Target: a winged helix-turn-helix transcriptional regulator from Patescibacteria bacterium: MSKNTPKKIVEKVSAVLRNRNTYHLGLVQAKAYRMLKQQTTEALIHLDISTIEWAFLGLLYERPKAVRASVVAEDLGVEAPFVTLIIKKLKKRSLIELKEDAHDSRVKLLCLTSKGKQFVQSTEIHVREVMRPLVQGIDLSDLATYIAVLEQIIQNVQKRAVLDEK
Starting template, a nanobody: QVQLQESGGGLVQPGGSLRLSCAASGSISSSSFRGWYRQVPGKERELVATILNQDHTAFADSARGRFTISRGNAKNTVYLQMNNLKPEDTAVYYCWSFPLRSDSDGTWGQGTQVTVSS

Co-folded model of the target and the binder:
């Protein structure tokens, strides 16, 4: 009598995969997010910026041209009044500045100052040192796939929002 | 007003070591990034290492594991210990001070040449 016939092994593996339900996947994702956010917050505490403010600066750093505050709000997934508070704090520290749009003087565009660019460069390598052990044992290709999956989920949610507004 | 002065550069063979020093005149906030950039002629300055305090240091990938950075308690001196030097490390090394809570730009030293050649 065989304990592990080839058919039973395949059925056992298939049952395990089918038992991965939405509440378990949601819990794992939420826990990972909270733990990563805590680690990043600790890395930034001596720099007097929050994780969302760090993301704000990073978005500006990656862009060659000044951008509208509404674009940054959309990319961060936050409401406009909250972006206004971030702008006020970061301007007070001389990390960002506002410019007028060449085609419409009512439109204000955001960019990093020279100080802001230096701040991002120095801060990035400090945050990277905190993050390095957190991704130990994970191949770069798996991290790339993880990011692509998250981006596809975001697109799917946005696609549904457009259809619901008919 | 802060002024920075580097020392300790020179000519060294591959595999050798150098220790760079950066002395600061004037008042430097305890909440300042200090560190080192380097520049090869015709290229942009690149970040090599930063220190906020003795527990918060970071390095560019090219320097990681070979260089260490420290901050002297008195005299506001920052040190860069460079070990296992390679020809690719040949550059002018600039020390740097960046005040975190001031609207001033960062301050650069005059630079010190490091040459790694057989």
């Amino acid at each position: 009598m065989s304990k592990n016939t080839p058919k039973k092994i395949v059925e056992k593996v298939s049952a395990v995969l089918r038992n991965r339900n939405t509440y378990h996947l949601g819990l794992v994702q939420a826990k990972a997010y909270r733990m990563l956010k805590q680690q990043t917050t600790e890395a930034l505490i001596h720099l007097d910026i929050s994780t969302i403010e760090w993301a704000f600066l990073g978005l500006l750093y990656e862009r060659p041209k000044a951008v509208r505050a509404s674009v940054v709000a959309e990319d961060l997934g936050v409401e406009a009044p909250f972006v206004t508070l971030i702008i006020k704090k970061l301007k007070k520290r001389s990390l960002i500045e506002l410019k007028e749009d060449a085609h419409d003087s009512r439109v204000k565009l955001l960019c990093l100052t020279s100080k802001g660019k230096q701040f991002v460069q120095s801060t990035e390598i400090h945050v990277r040192e905190v993050m390095r052990p957190l991704v130990q044992g994970i191949d770069l290709s798996d991290l790339a796939t993880y990011i692509a999956v998250l981006e596809q989920i975001i697109q799917n949610v946005q696609k549904r929002a457009v259809l619901d507004e008919k | 007003q802060v002024q920075l002065q580097e020392s300790g550069g020179g000519l060294v063979q591959p595999g050798g070591s150098l220790r760079l020093s950066c002395a600061a005149s004037g008042s430097i906030s305890s909440s300042s990034f200090r560190g080192w950039y380097r520049q090869v002629p015709g290229k942009e300055r690149e970040l090599v290492a930063t220190i906020l305090n003795q527990d918060h240091t970071a390095f560019a990938d090219s320097a990681r594991g070979r260089f260490t950075i420290s901050r002297g308690n008195a005299k506001n001196t920052v040190y860069l210990q460079m070990n296992n030097l390679k020809p690719e490390d040949t550059a002018v090394y600039y020390c740097w001070s960046f005040p975190l809570r001031s609207d001033s730009d960062g301050t650069w030293g005059q630079g010190t040449q490091v040459t790694v050649s057989s």

Structures and outcomes alike are computed, not measured: each effect comes from comparing how a structure prediction model scores the interface before and after an edit.

## Trial 1: S102K/G106D

Q: Two edits fall in the binder's CDR3. S102 becomes a long, positively charged lysine, and G106 becomes a negatively charged aspartate. What happens to the candidate?

A: The pair is predicted to be severely damaging, so the template stays as it is. In the template, the backbone of S102 hydrogen-bonds to the target's K115, while G106 only grazes the target's Q118. With both edits in place, the model no longer settles on a dependable pose, so no new contacts can be read. K102 probably brings positive charge too close to K115, which is also positive. The share owed to G106D cannot be separated.

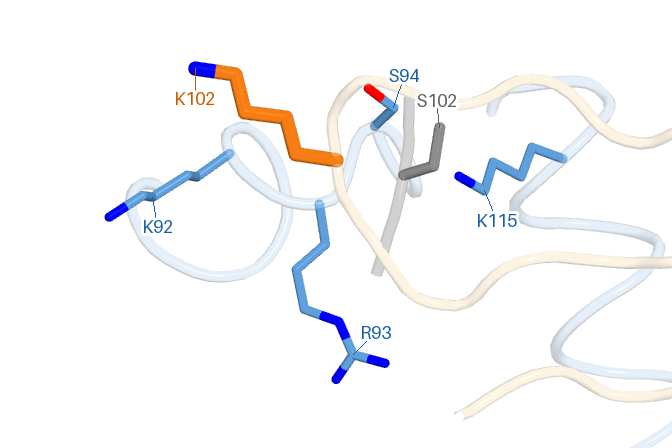
Close-up of S102K, with the old side chain in gray, the new one in orange and target residues K92, R93, S94 and K115 in blue. The close-ups each come from a single predicted structure, whose polar contacts are dashed; the text follows the consensus of the predictions, so the two can differ.

## Trial 2: Q54N

Q: Q54 lies in CDR2. The edit keeps the amide group but shortens the side chain by one carbon. Does so small a change matter?

A: It is predicted to improve binding, and the candidate becomes the new template. Q54 has no steady contact with the target, whereas N54 hydrogen-bonds to the target's H46 and rests against it. Nearby, the binder's H56 also gains a hydrogen bond and packing with the target's H126. The shorter amide seems to suit the space beside H46 better than the longer one.

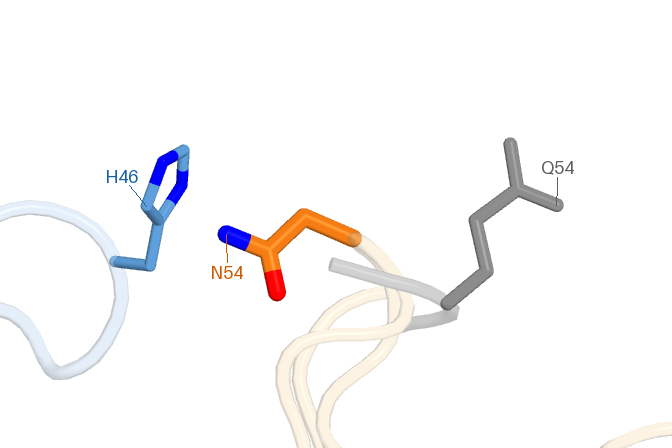
Close-up of Q54N, with the old binder laid onto the new pose and target residue H46 shown.

## Trial 3: A58S

Q: A58 is also in CDR2. Serine adds a single hydroxyl group to alanine's small side chain. Can this position take it?

A: No: the edit is predicted to be severely damaging, and the template is kept. A58 sits against the target's I125 and H126. Once serine replaces it, the prediction offers no pose that can be trusted. Perhaps there is little room here for anything larger than alanine, though the size of the effect is surprising for one added hydroxyl, and the contacts do not fully explain it.

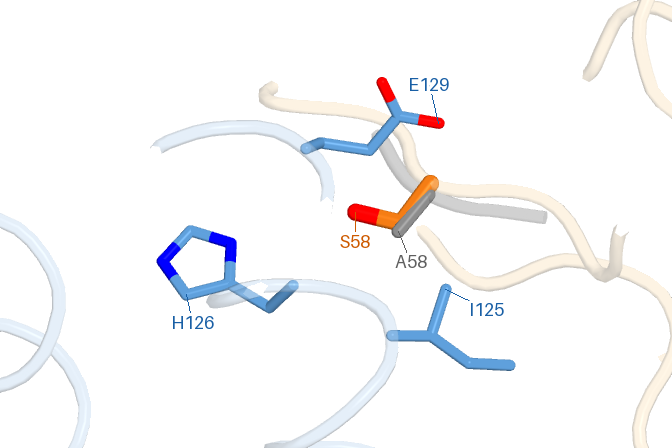
Close-up of A58S, with target residues I125, H126 and E129.

## Trial 4: T50Y

Q: T50, in CDR2, carries a small hydroxyl-bearing side chain. Tyrosine also has a hydroxyl, but at the end of a large aromatic ring. Is that a fair exchange?

A: It is predicted to impair binding badly, so the candidate is set aside. T50 hydrogen-bonds to the target's H126. With Y50, the modelled complex loses its well-defined arrangement, and the fate of that bond cannot be read. The likeliest reason is bulk: a ring needs far more space than threonine does.

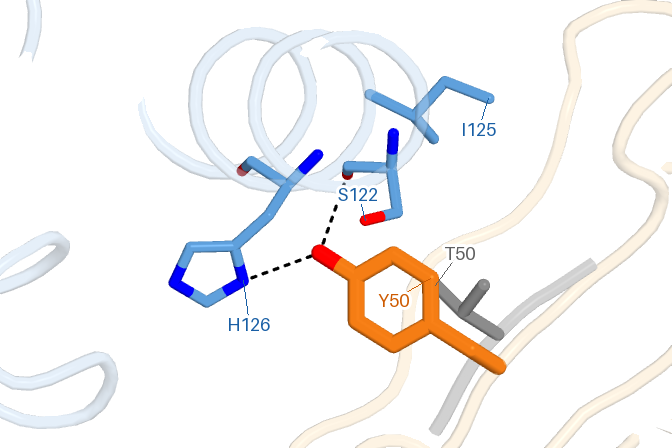
Close-up of T50Y, with target residues S122, I125 and H126.

## Trial 5: A58L

Q: Return to A58 in CDR2. Leucine is greasy, like alanine, but much larger. Does more hydrophobic surface help beside the target's helix?

A: The edit is predicted to be severely damaging, and the template does not change. A58 packs against I125 and H126 of the target, but L58 leaves the model without a reliable pose. Greasiness alone evidently does not rescue this position. Since serine fails here too, limited space remains a reasonable inference.

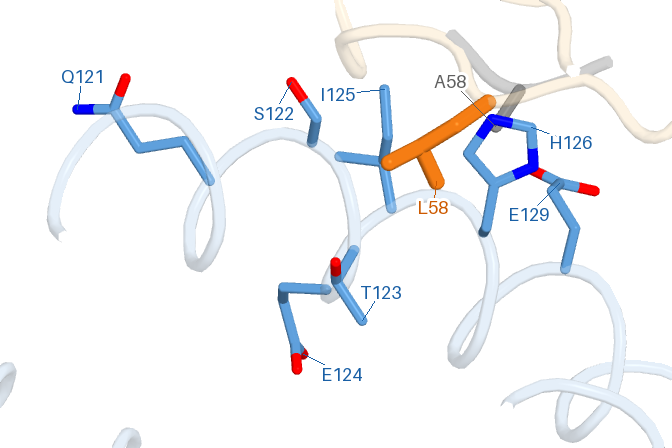
Close-up of A58L, with the variant laid onto the earlier design's pose and target residues Q121, S122, T123, E124, I125, H126 and E129.

## Trial 6: F59Q

Q: F59 is next along in CDR2. The edit trades an aromatic ring for a polar amide. How much does the interface depend on that ring?

A: Very little, it appears: the edit is predicted to be tolerated, with no clear gain, and the template stays. F59 only skims the target's I125 and E129, and Q59 does the same. Elsewhere, the binder's R64 no longer packs against E129, without a visible cost. A side chain with such light contact probably has little to lose when its chemistry changes.

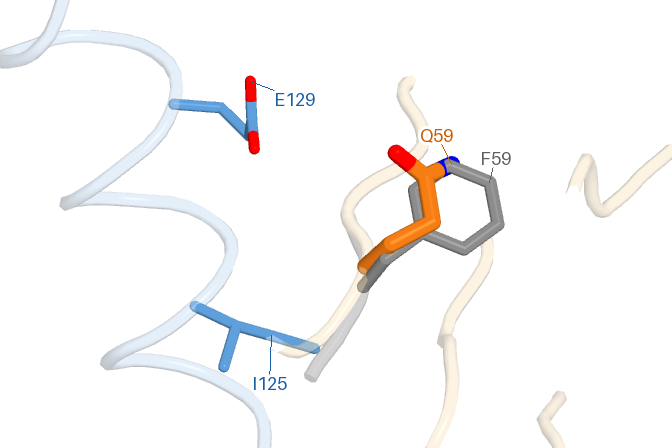
Close-up of F59Q, with target residues I125 and E129.

## Trial 7: A58G

Q: What if A58 shrinks instead? Glycine removes the side chain altogether.

A: This edit is predicted to be tolerated, leaving binding about where it was, so the template is retained. A58 packs on I125 and H126; G58 merely brushes them, along with E129. The salt bridge between the binder's R101 and the target's D48 also disappears from the model, yet the overall result hardly moves. Glycine asks for no extra room, which may be why it passes where larger side chains do not.

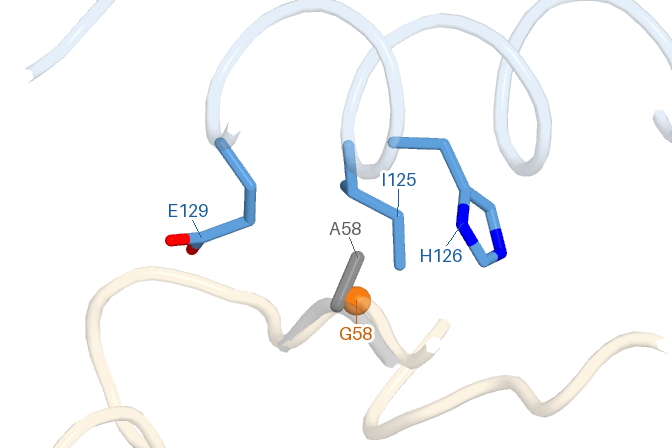
Close-up of A58G, with target residues I125, H126 and E129.

## Trial 8: F33Y

Q: F33 belongs to CDR1. Tyrosine keeps the aromatic ring and adds a hydroxyl. Does the extra polar group earn its place?

A: Not measurably: binding is predicted to stay about the same, and the template carries on. F33 packs on the target's L47, F119, S122 and H126. Y33 keeps all of these but F119 and gains hydrogen bonds to T123, at both its side chain and its backbone. Elsewhere, the binder's L47 stops packing on Q121, and its W96 stops packing on Q118. The new polar contacts may simply offset the lost packing.

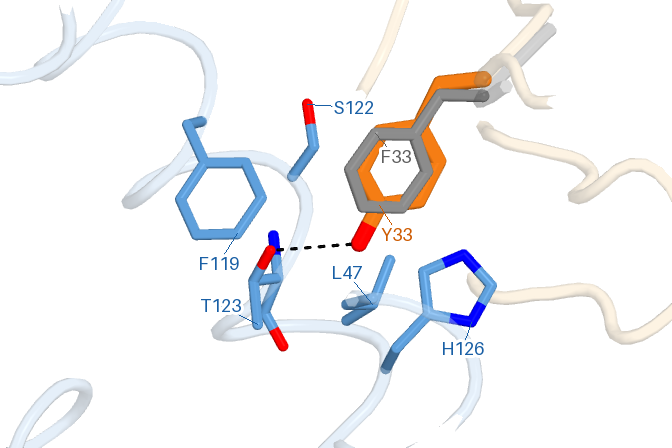
Close-up of F33Y, with target residues L47, F119, S122, T123 and H126.

## Trial 9: H56S

Q: H56 is a CDR2 residue. Serine is smaller and has no ring. Is the histidine needed?

A: The edit is predicted to be tolerated, with no real change, and the template stays in place. H56 both hydrogen-bonds to and packs against the target's H126, while S56 only just reaches it. Losing two contacts at no clear cost suggests that they contribute little to the prediction, perhaps because other binder residues also touch H126.

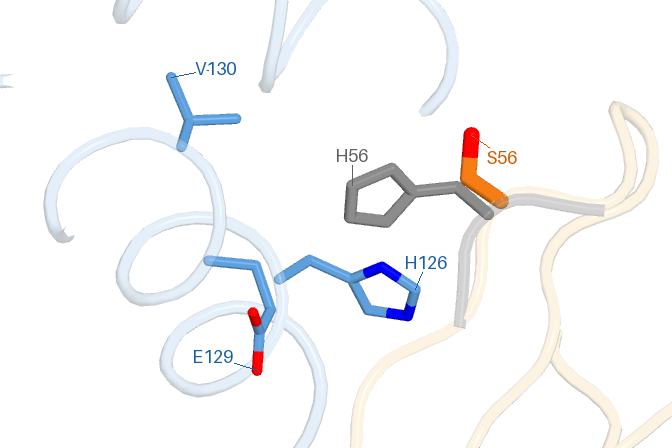
Close-up of H56S, with target residues H126, E129 and V130.

## Trial 10: L52H

Q: L52, in CDR2, is a greasy side chain. Histidine is polar and carries a ring. Can it stand in?

A: It is predicted to impair binding, a plain loss though not among the most severe, and the template is kept. L52 packs on the target's H126; H52 has only glancing contact with H46 and L47. N54 loses both its hydrogen bond to H46 and its packing there, and F33 no longer packs on F119. There are gains: D61 forms a salt bridge with R132, the backbone of L100 hydrogen-bonds to K115, and D103 bonds to S94. They do not make up the difference. A likely reason is that a polar ring is a poor substitute for leucine's greasy packing.

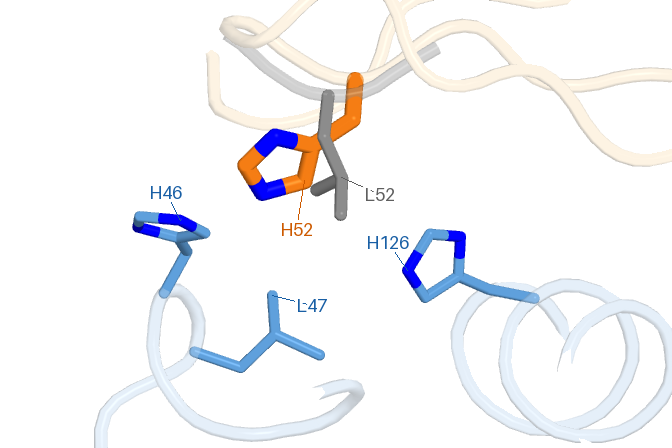
Close-up of L52H, with target residues H46, L47 and H126.

## Trial 11: F98L/D103S

Q: Two CDR3 edits arrive together. F98 gives up its aromatic ring for a smaller greasy side chain, and D103 exchanges a negative charge for a small hydroxyl. What does the pair do?

A: It is predicted to be highly advantageous, and the candidate becomes the new template. L98 packs on the same target residues as F98 did: K115, Q118 and F119. D103 touches K92, S94 and K115 only lightly, whereas the backbone of S103 hydrogen-bonds to S94. That bond may help, but the contacts do not account for so large a gain, and neither edit can claim the credit alone.

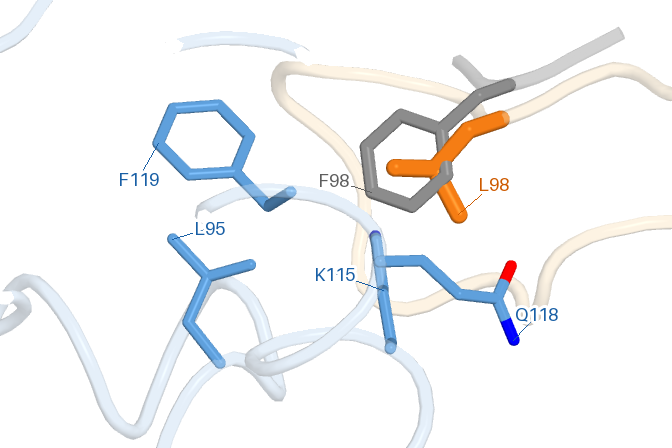
Close-up of F98L, with target residues L95, K115, Q118 and F119.

## Trial 12: A58K/L100E

Q: Now A58 in CDR2 becomes a long, positively charged lysine, while L100 in CDR3 becomes a negatively charged glutamate. How does the template take two new charges?

A: Together they are predicted to be severely damaging, and the template is unchanged. A58 packs on I125 and H126. L100 packs on the target's L47 and F119, and its backbone hydrogen-bonds to R93. The edited complex has no pose firm enough to interpret. Lysine is bulky for position 58, and glutamate puts a charge where a greasy side chain met greasy partners. Either could be at fault, and the pair cannot tell us which.

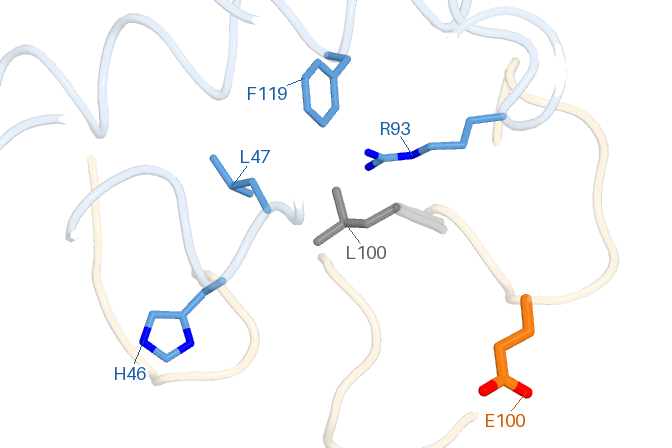
Close-up of L100E, with the variant laid onto the earlier design's pose and target residues H46, L47, R93 and F119.

## Trial 13: A58L/L98Y

Q: A58L returns, this time joined by L98Y in CDR3, which swaps a greasy side chain for a larger aromatic one with a hydroxyl. What does the combination do?

A: It is predicted to be severely damaging, so the template survives. A58 packs on I125 and H126, and L98 on K115, Q118 and F119, but the model finds no convincing pose for the double edit. A58L was damaging by itself in an earlier template, and its bulk may be enough to explain this result. The trial therefore says little about L98Y.

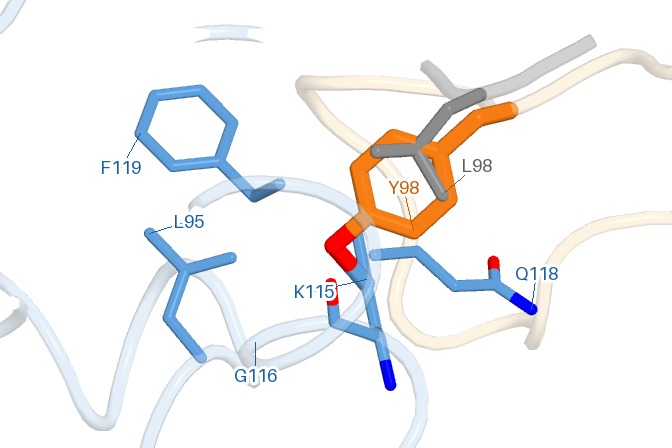
Close-up of L98Y, with target residues L95, K115, G116, Q118 and F119.

## Trial 14: H56K

Q: H56 in CDR2 is edited again, now to a long, flexible, positively charged lysine. Does charge change the picture?

A: Hardly: the edit is predicted to be tolerated, and the template remains. H56's hydrogen bond and packing with the target's H126 give way to a passing touch from K56. Serine at this position gave a similar result. Two quite different side chains are accepted, so the position seems undemanding.

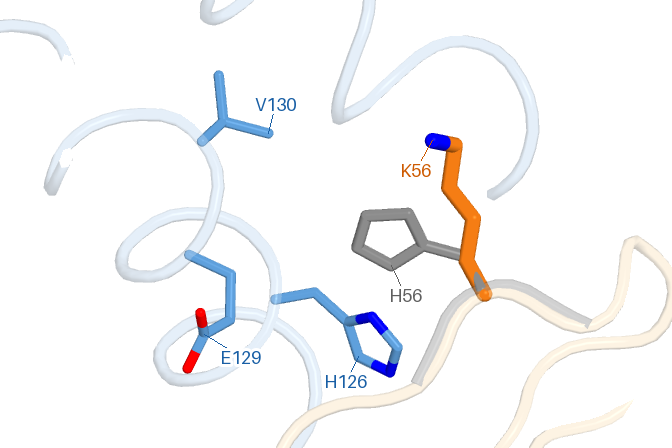
Close-up of H56K, with target residues H126, E129 and V130.

## Trial 15: T50S

Q: Back to T50 in CDR2. Serine keeps the hydroxyl but drops a methyl group. Is smaller any better?

A: It is predicted to improve binding, and the candidate becomes the new template. T50 packs on S122 and hydrogen-bonds to H126. S50 hydrogen-bonds to both and also packs on H126. Further off, the side chain of the binder's R101 gains a hydrogen bond to the backbone of H46. A small hydroxyl-bearing side chain appears to suit this polar spot, although the change at R101 may contribute too.

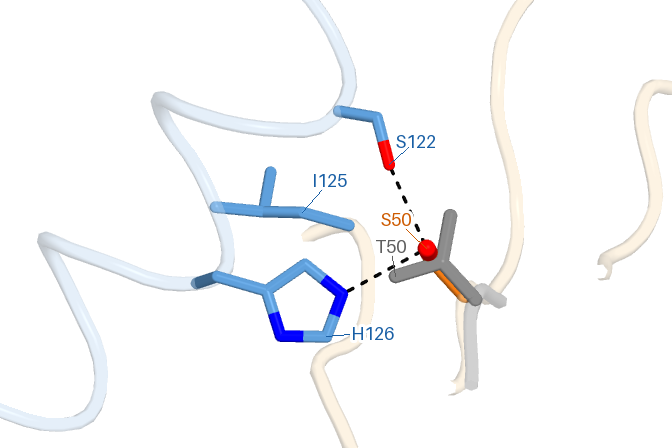
Close-up of T50S, with target residues S122, I125 and H126.

## Trial 16: L98W

Q: L98 in CDR3 becomes tryptophan, the largest side chain of all. Does a broad aromatic surface grip the target better?

A: The edit is predicted to be severely damaging, and the template holds. L98 packs on K115, Q118 and F119. W98 keeps K115 and F119, adds L95 and loses Q118. Its neighbors suffer as well: S50 loses its hydrogen bond to S122, W96 loses its bond to Q118, and the backbone of P99 loses its bond to K115. The extra bulk probably disturbs the surrounding contacts.

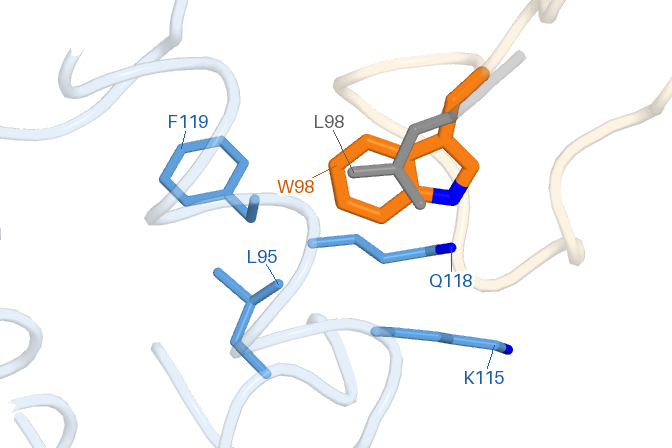
Close-up of L98W, with target residues L95, K115, Q118 and F119.

## Trial 17: F33Y

Q: F33Y is tried once more in CDR1, now on a changed template. Does the added hydroxyl count for more here?

A: Binding is again predicted to stay about level, and the template is not replaced. F33 packs on L47, F119, S122, T123 and H126 of the target. Y33 keeps all but the packing on T123, to which it now hydrogen-bonds. Meanwhile, the binder's L52 no longer packs on H126. As before, a polar gain may be balanced by lost packing.

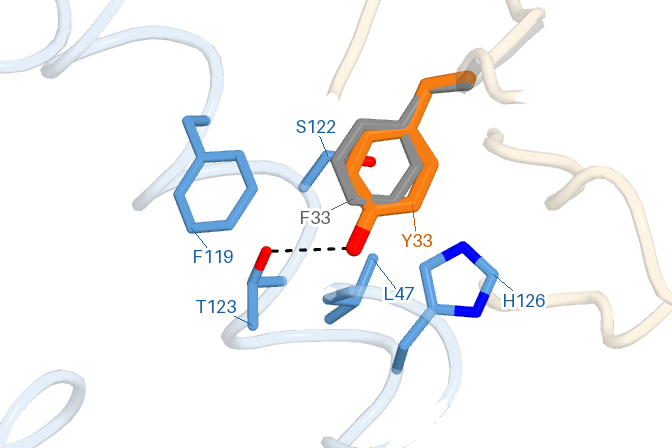
Close-up of F33Y, with target residues L47, F119, S122, T123 and H126.

## The final design

The best design is the template from T50S, which also carries Q54N and F98L/D103S. Its binding is predicted to be far better than that of the starting nanobody, and its modelled interface is confident.

Final design: QVQLQESGGGLVQPGGSLRLSCAASGSISSSSFRGWYRQVPGKERELVASILNNDHTAFADSARGRFTISRGNAKNTVYLQMNNLKPEDTAVYYCWSLPLRSSSDGTWGQGTQVTVSS

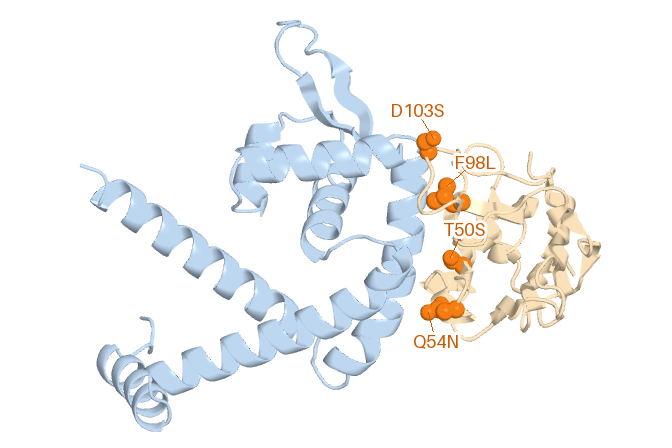
The whole final complex, with the target in pale blue, the binder in pale orange and the side chains that differ from the start as orange spheres.

## What this target wants from a binder

The predictions favor a CDR2 that fits closely against the target's helix around S122, I125 and H126. Position 50 wants a small hydroxyl-bearing side chain: serine does better than threonine, and tyrosine fails. Position 58 wants alanine or glycine, since serine and leucine each fail alone. Position 52 favors greasy leucine over histidine, and position 54 favors a short amide that can reach H46.

In CDR1, position 33 wants an aromatic ring against L47, F119, S122 and H126, and either phenylalanine or tyrosine serves. In CDR3, position 98 suits leucine beside K115, Q118 and F119, while tryptophan is too disruptive. Whether leucine beats phenylalanine there remains open, because F98L came with D103S. Leucine at 100 meets greasy partners, so a charge there looks unwise, though it was tested only alongside A58K. Added positive charge near K115 also looks risky, with the same kind of doubt, since S102K came with G106D.

Some contacts were never tested directly: D61 with R128 and R132, R64 with E129, and R101 with D48 all pair opposite charges, which makes them sensible to keep. Positions 56 and 59 are more forgiving and offer room for change. Above all, the predictions warn against bulk where the fit is tight.